# Substitutions in a minibinder against a Dysgonomonas DUF2314 protein

The target is a DUF2314 domain-containing protein from Dysgonomonas.

Target sequence: MNKNILILFSLITLSLISCNNKSKNDDPVILVTENDNEINTAINKARFAFGQFEKAFIENQETNAYSYFSIKEGFPTKDGGVEHMWVSELTYDGTNFTGVLVNDPQYDTKVQYGDTVTVDKDRISDWTYFENSSNLTYGGYTVRVFVDRMSDNEKAAFLRESGYEFAPLSE

Starting binder sequence: MSEEDKAWEEVKKILENNPDPPSKVKKVMRILMELKSVKLLEKIIEYLKENGDDDEIEEVVEEIIKVWEILKEIMR

The predicted pose of the binder on its target:
């Protein structure tokens, strides 16, 4: 039995537990989003381009060309902040998307993991979908900002290990 | 079947059918990034603890750890 493997599993388990139990009061993500001009610009671009997401979702019903449709929404917190979390498992009634919250809130919100959520268009902060034939991800306006902020070495390692590849953004 | 359940079934196929640990890591990580689910990661770790050999587990788990902090930023 390799003792190093047992140690690695223990470290991963502790990290995952610690991540799920973080304090809600000191989230740098809330501060960065609210005071981060580059992220706020990306959010505005995602909202402006949301028609692309809607069109792809509708086309997919006949083509099955895409997978993993997700919308990021900013949910209000009790302290007056915002927590951005992903909604997946989407259905569309022609006006509204409804889906399932796929993140655990770190702050005091009215939603929890697994809740059914009707997406508030005024709170959309990002979106992504995956094209099956090209293996490219569309959207991800805020995701691209976070990736671009990595050092060259971190970015290269991330892209190599994740296989994450972006399609060009439409203008 | 939920997208998470479908993703988990696909991940199991990747882990079972690919002999090359770096290729396994890349394919699995792509699904994690698209699904944005920490619970899928927990399932992967538990599966590997029960079904992987020592060398494969060490390589896959070590590569996931390298990118974990970055994943948390993207999944927020």
């Amino acid at each position: 039995m390799n003792k190093n493997i047992l140690i690695l599993f223990s470290l991963i388990t502790l990290s995952l537990i610690s991540c799920n139990n973080k304090s809600k009061n000191d989230d740098p993500v809330i501060l960065v989003t609210e005071n981060d001009n580059e992220i706020n610009t990306a959010i505005n671009k995602a909202r402006f381009a949301f028609g692309q997401f809607e069109k792809a979702f509708i086309e997919n019903q006949e083509t099955n060309a895409y997978s993993y449709f997700s919308i990021k929404e900013g949910f209000p917190t009790k302290d007056g902040g915002v927590e951005h979390m992903w909604v997946s498992e989407l259905t569309y009634d022609g006006t509204n998307f409804t889906g399932v919250l796929v993140n655990d809130p770190q702050y005091d919100t009215k939603v929890q993991y697994g809740d059914t959520v009707t997406v508030d268009k005024d709170r959309i902060s990002d979106w992504t979908y995956f094209e099956n034939s090209s293996n490219l991800t569309y959207g991800g306006y805020t995701v691209r900002v976070f990736v671009d902020r990595m050092s060259d070495n971190e970015k290269a390692a991330f892209l190599r290990e994740s296989g994450y590849e972006f399609a060009p953004l439409s203008e | 079947m939920s997208e998470e359940d479908k993703a988990w079934e696909e991940v199991k196929k990747i882990l079972e059918n690919n002999p090359d640990p770096p290729s396994k890591v890349k394919k699995v990580m792509r699904i994690l990034m698209e699904l944005k689910s920490v619970k899928l990661l927990e399932k992967i770790i538990e599966y590997l603890k029960e079904n992987g050999d020592d060398d494969e587990i060490e390589e896959v788990v070590e590569e996931i750890i390298k990118v974990w902090e970055i994943l948390k930023e993207i999944m927020r």

All structures and binding effects below are computed and would need to be confirmed by experiment.

## Helix 2 and its neighbours

The starting binder is the initial reference. The mutant p.Arg30Gln + p.Glu34Gln alters helix 2, where both original residues touch target Phe130 and hydrogen-bond to Thr137, and Arg30 also bonds to the backbone of target Asn135, Ser162 and Gly163. The pair is predicted to be neutral for binding. Gln30 retains only Gly163, while Gln34 keeps the Thr137 bond and lies against target Tyr68 and Phe130. Neither charge appears essential.

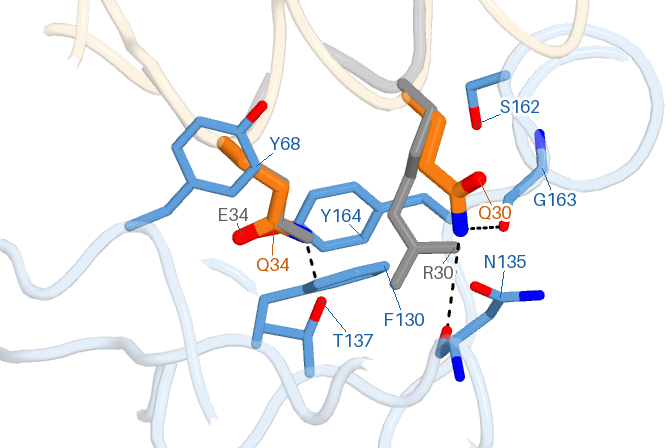
The p.Arg30Gln + p.Glu34Gln site with target Tyr68, Phe130, Thr137 and Gly163, showing old side chains in gray, new ones in orange and target residues in blue. Only one of the repeated predictions is pictured each time, with dashes for its possible hydrogen bonds; the text follows the consensus of the predictions, so the two can differ.

In p.Glu3Ile + p.Lys49Phe, the helix 1 glutamate being replaced hydrogen-bonds with target Glu89 despite their like charges, and the helix 3 lysine rests on target Phe9. For this binder, the combination is expected to hinder binding. No reliable bound arrangement emerges, so the cost cannot be traced to either hydrophobic replacement.

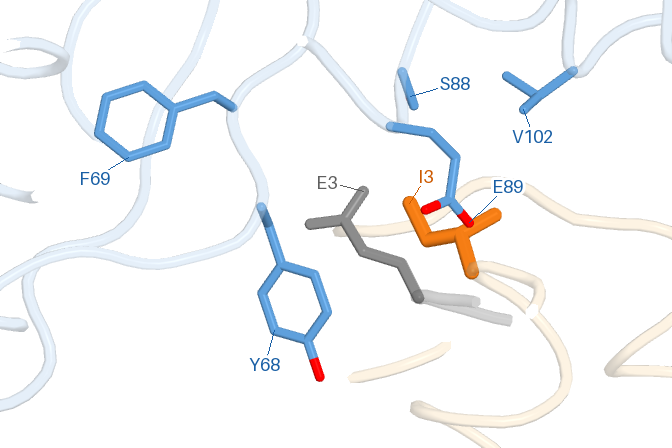
The p.Glu3Ile site near target Ser88 and Glu89, with the mutant laid onto the reference pose.

The mutant p.Arg30Lys + p.Lys39Arg exchanges basic residues at the Arg30 network and at helix 3, where Lys39 contacts target Tyr113. The modelled hold on the target is essentially unchanged. Arg39 adds a salt bridge to target Asp104, whereas Lys30 keeps only target Phe130 and the backbone bond to Ser162. Gain and loss may cancel, or both may be small. Neither mutation is kept.

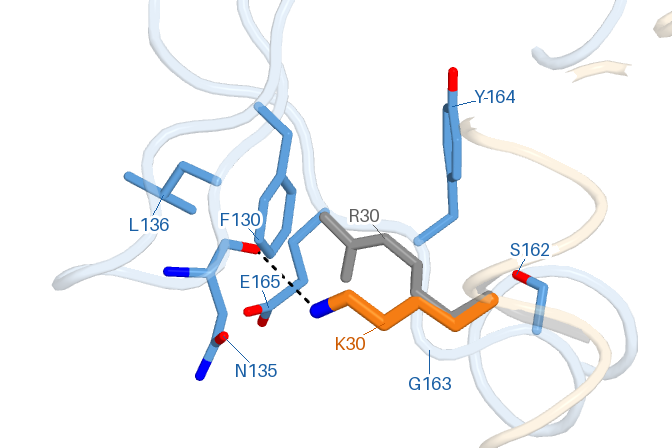
The p.Arg30Lys site with target Phe130, Asn135, Ser162 and Gly163.

In p.Ser2Trp + p.Lys26Ile, binder Ser2 originally grazes target Glu89, and Lys26 of helix 2 lies against target Gly163. These mutations are predicted to be unfavorable for binding. The mutant cannot be placed with confidence, and such sparse original contacts do not explain why.

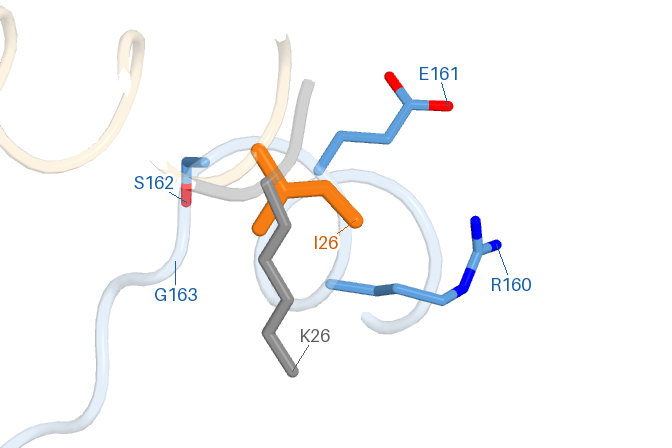
The p.Lys26Ile site beside target Glu161, Ser162 and Gly163.

The mutant p.Lys26Thr + p.Met29Lys changes the same lysine together with binder Met29, which touches target Ser162. In the model, it is binding-neutral. Thr26 hydrogen-bonds to the backbone of target Glu161, and Lys29 forms a salt bridge with that glutamate. Such exposed polar contacts may gain little over contact with water, and position 26 evidently does not require lysine.

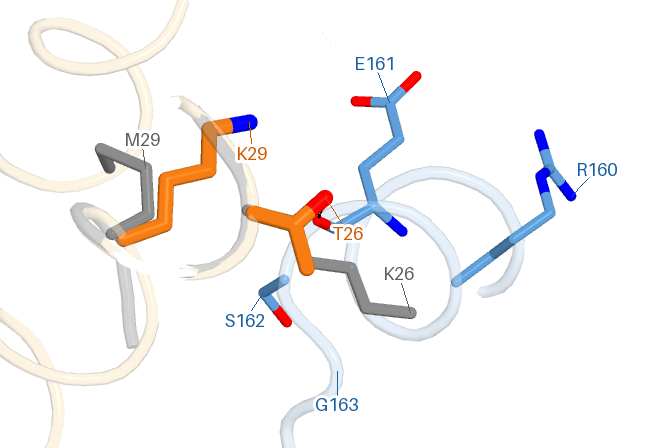
The p.Lys26Thr + p.Met29Lys site along target Arg160 to Gly163.

In p.Glu34Thr + p.Ile57Met, the outgoing glutamate contacts target Tyr68, Phe130 and Thr137, and the helix 4 isoleucine meets target Ile5 and Phe9. The binder's predicted hold loosens, and its placement becomes uncertain. Threonine, short and branched near the backbone, may suit the helix and reach the aromatic rings less well than glutamate or glutamine, although Met57 could also be responsible.

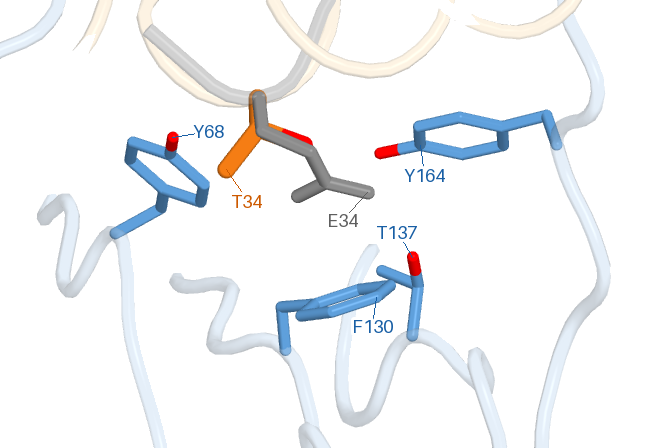
The p.Glu34Thr site with target Tyr68, Phe130, Thr137 and Tyr164.

The mutant p.Arg30Pro + p.Ile45Gln replaces Arg30, with its bonds to the target backbone, and Ile45 of helix 3, which touches target Phe9 and Ile12. It is computed to be unfavorable for binding and yields no dependable complex. Proline lacks an amide hydrogen and plausibly distorts helix 2, but its effect is not separated from that of Gln45.

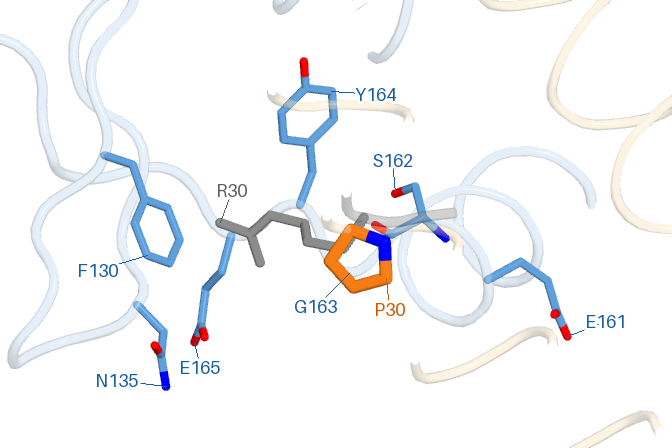
The p.Arg30Pro site with target Phe130, Asn135 and Ser162 to Tyr164.

## Helix 4 and the loops

In p.Asp54Asn + p.Ile65Leu, both sites face the target's amino-terminal segment: binder loop residue Asp54 meets Ile5, and Ile65 of helix 4 meets Leu8 and Ile12. The changes are predicted to be binding-neutral. Leu65 keeps both partners, as is reasonable for a similarly sized hydrophobic residue, while Asn54 only brushes target Met1.

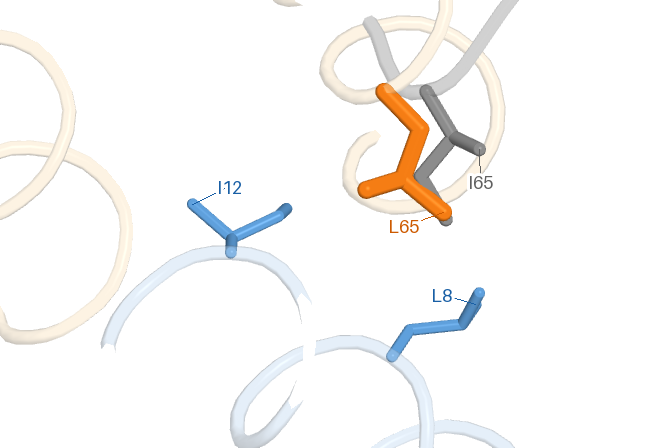
The p.Ile65Leu site against target Leu8 and Ile12.

The mutant p.Lys36Phe + p.Glu73Met alters the loop after helix 2, where Lys36 lies on target Trp86, hydrogen-bonds to Thr128 and bonds through its backbone to Asn103. Binder Glu73, in helix 4, scarcely reaches target Phe146. The modelled hold loosens greatly, leaving no credible pose. Lys36 is the likelier source, since a rigid phenyl ring cannot reproduce a flexible chain with a hydrogen-bonding tip, but it is not changed alone.

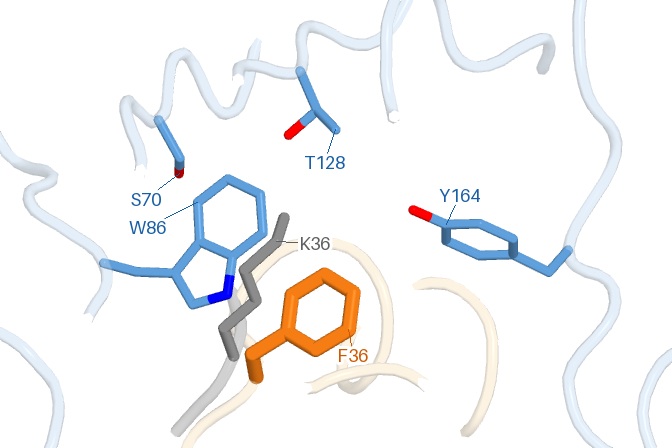
The p.Lys36Phe site with target Ser70, Trp86 and Thr128, with the mutant laid onto the reference pose.

Both mutations in p.Glu58Arg + p.Ile74Asn lie in helix 4, where Glu58 hydrogen-bonds to target Asn2 and Ile74 contacts target Val143 and Phe158. Together they are predicted to be neutral for binding. The binder shifts, Arg58 finds no stable partner, and Asn74 just reaches target Phe146. New contacts from binder Lys36 to target Ser70 and from binder Val38 to target Val102 may compensate. The starting binder remains the reference.

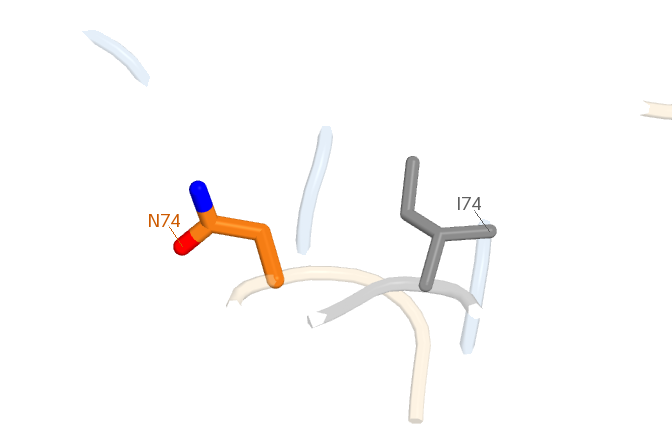
The p.Ile74Asn site, with the reference binder laid onto the mutant's pose and no target residue near enough to draw.

## The junction of helices 2 and 3

The mutant p.Val38Thr + p.Lys39Arg changes the start of helix 3, where Val38 has only marginal contact with target Leu16 and Lys39 leans on target Tyr113. For this binder, the pair is predicted to help binding, and it becomes the reference. Thr38 hydrogen-bonds to the backbone of target Val102 and to Asp104, and touches Asn103, while Arg39 again forms a salt bridge with Asp104. Threonine offers this polar loop a hydroxyl in a side chain of valine's shape. Because Arg39 brought no net gain alongside Lys30, Thr38 probably matters, perhaps in concert with the arginine.

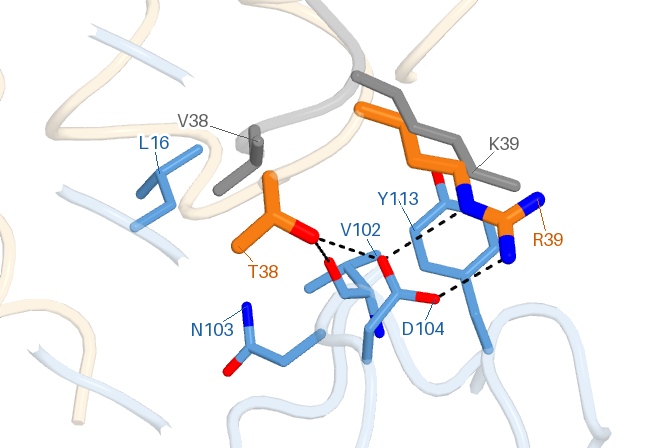
The p.Val38Thr + p.Lys39Arg site with target Val102, Asn103, Asp104 and Tyr113.

On this background, p.Glu34Leu + p.Ser37Asn replaces the glutamate that contacts target Tyr68, Phe130 and Thr137, and a loop serine that hydrogen-bonds to target Tyr113. The computed hold tightens, and both mutations are carried forward. Leu34 gives up the Thr137 bond and nestles among target Tyr68, Phe130 and Tyr164. Asn37 preserves the Tyr113 bond and adds contact with target Val102. A nonpolar side chain with more reach than threonine plausibly suits the aromatic patch, though either mutation could supply the gain.

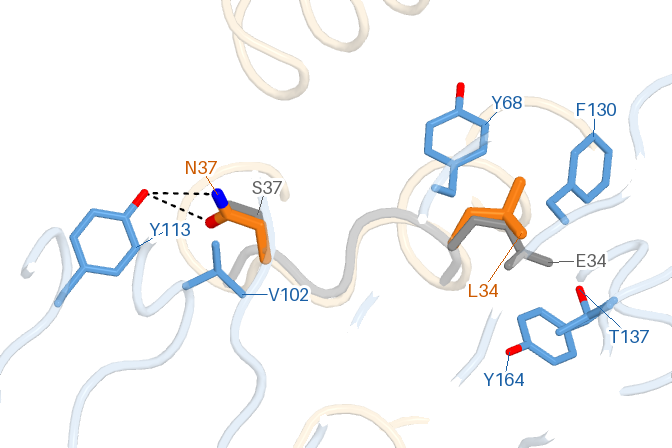
The p.Glu34Leu + p.Ser37Asn site with target Tyr68, Val102, Tyr113, Phe130 and Tyr164.

## The aromatic-facing surface and the carboxyl terminus

In p.Met33Glu + p.Arg76His, the helix 2 methionine lies against target Phe158 and Tyr164, and the terminal arginine touches target Gln106 and bonds through its backbone to target Lys72. The combination is predicted to be unfavorable for binding. Glu33 meets the same rings, probably at the cost of shielding a charge from water. His76 retains Gln106 but loses the Lys72 bond, which may also contribute.

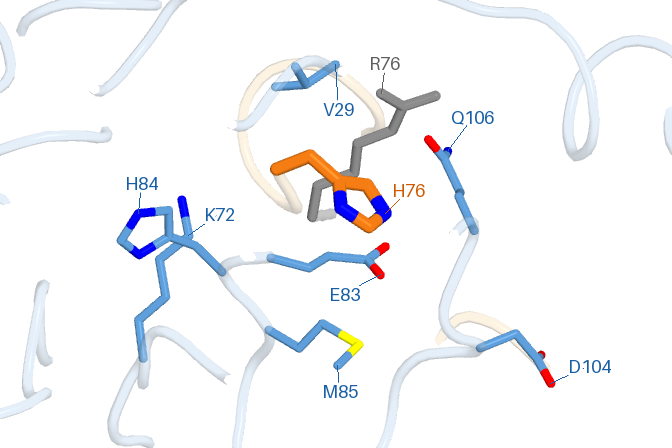
The p.Arg76His site with target Lys72, Glu83 and Gln106.

The mutant p.Arg30Asn + p.Asn37Phe replaces Arg30, which now contacts target Phe130 and Gly163 and bonds to Asn135, and Asn37, which meets target Val102 and Tyr113. It is expected to hinder binding severely, and no trustworthy arrangement is found. Phenylalanine cannot make the Tyr113 hydrogen bond available to serine or asparagine, and may crowd the loop. Asn30 is also shorter and less helix-favoring than the tolerated glutamine and lysine, so both changes are suspect.

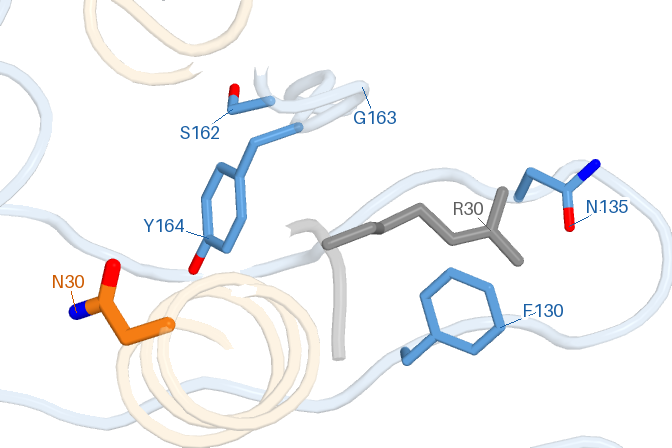
The p.Arg30Asn site with target Phe130, Asn135 and Gly163, with the mutant laid onto the reference pose.

In p.Glu73Pro + p.Ile74Leu, near the end of helix 4, the reference's Glu73 touches target Phe146 and its Ile74 touches target Val143. The predicted hold tightens greatly, making this mutant the reference. The binder shifts, and Leu74 settles among target Phe146, Val147, Met150 and Phe158, while binder Leu71 gains target Ala157. Pro73 has no lasting target contact but may reshape the helix end. Since Asn74 was tolerated in the starting binder, isoleucine probably made limited use of this hydrophobic pocket. The shares of proline and leucine remain unresolved.

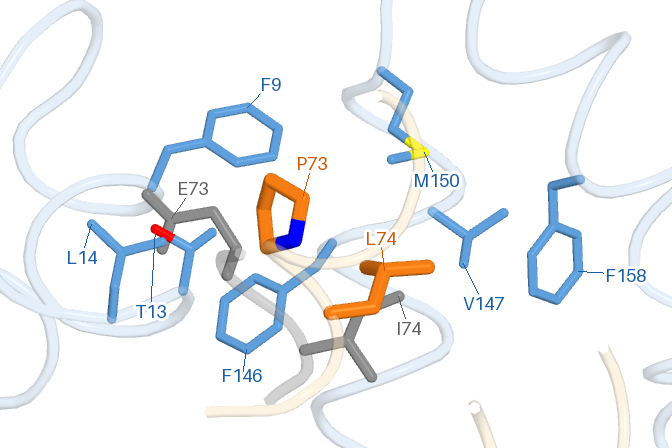
The p.Glu73Pro + p.Ile74Leu site with target Phe146, Val147, Met150 and Phe158.

## The interface as a whole

The best design combines p.Glu34Leu + p.Ser37Asn + p.Val38Thr + p.Lys39Arg + p.Glu73Pro + p.Ile74Leu. It is predicted to bind far better than the starting binder, with a confidently modelled interface.

Final binder sequence: MSEEDKAWEEVKKILENNPDPPSKVKKVMRILMLLKNTRLLEKIIEYLKENGDDDEIEEVVEEIIKVWEILKPLMR

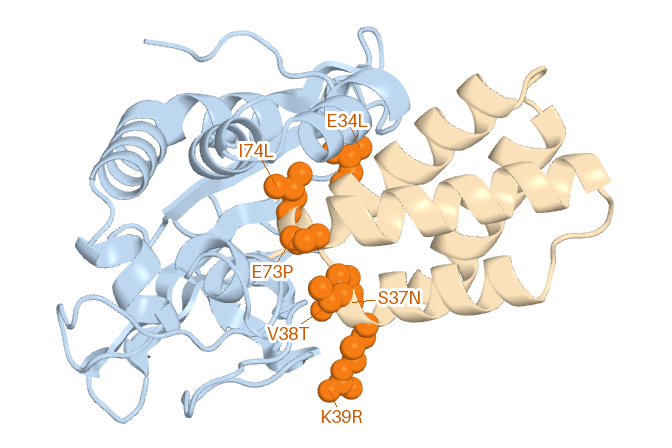
The final complex, with the target in pale blue, the binder in pale orange and side chains that differ from the start as orange spheres.

The predictions favor a binder that covers two hydrophobic areas and anchors to a polar loop, although mutations made in pairs leave individual contributions uncertain. Binder Met33 and Leu34 supply nonpolar side chains to target Tyr68, Phe130, Phe158 and Tyr164. Binder Leu71 and Leu74, with proline at 73, engage the helical surface around target Phe146, Val147, Met150 and Phe158. Between these areas, the favored binder residues are Lys36 for target Trp86 and Thr128, a compact hydrogen-bonding residue at 37 for Tyr113, threonine at 38 beside Val102, and arginine at 39 for Asp104. Position 30 accepts long polar side chains.

The predictions argue against phenylalanine at binder positions 36 or 37, a charge at 33, threonine at 34, and proline or asparagine at 30. Hydrophobic replacements at the periphery, at positions 2, 3, 26 and 49, also appear only in mutants predicted to bind less well. An added salt bridge to target Glu161 brings no evident benefit, and contacts with the target's amino-terminal segment, absent from the final interface, appear dispensable.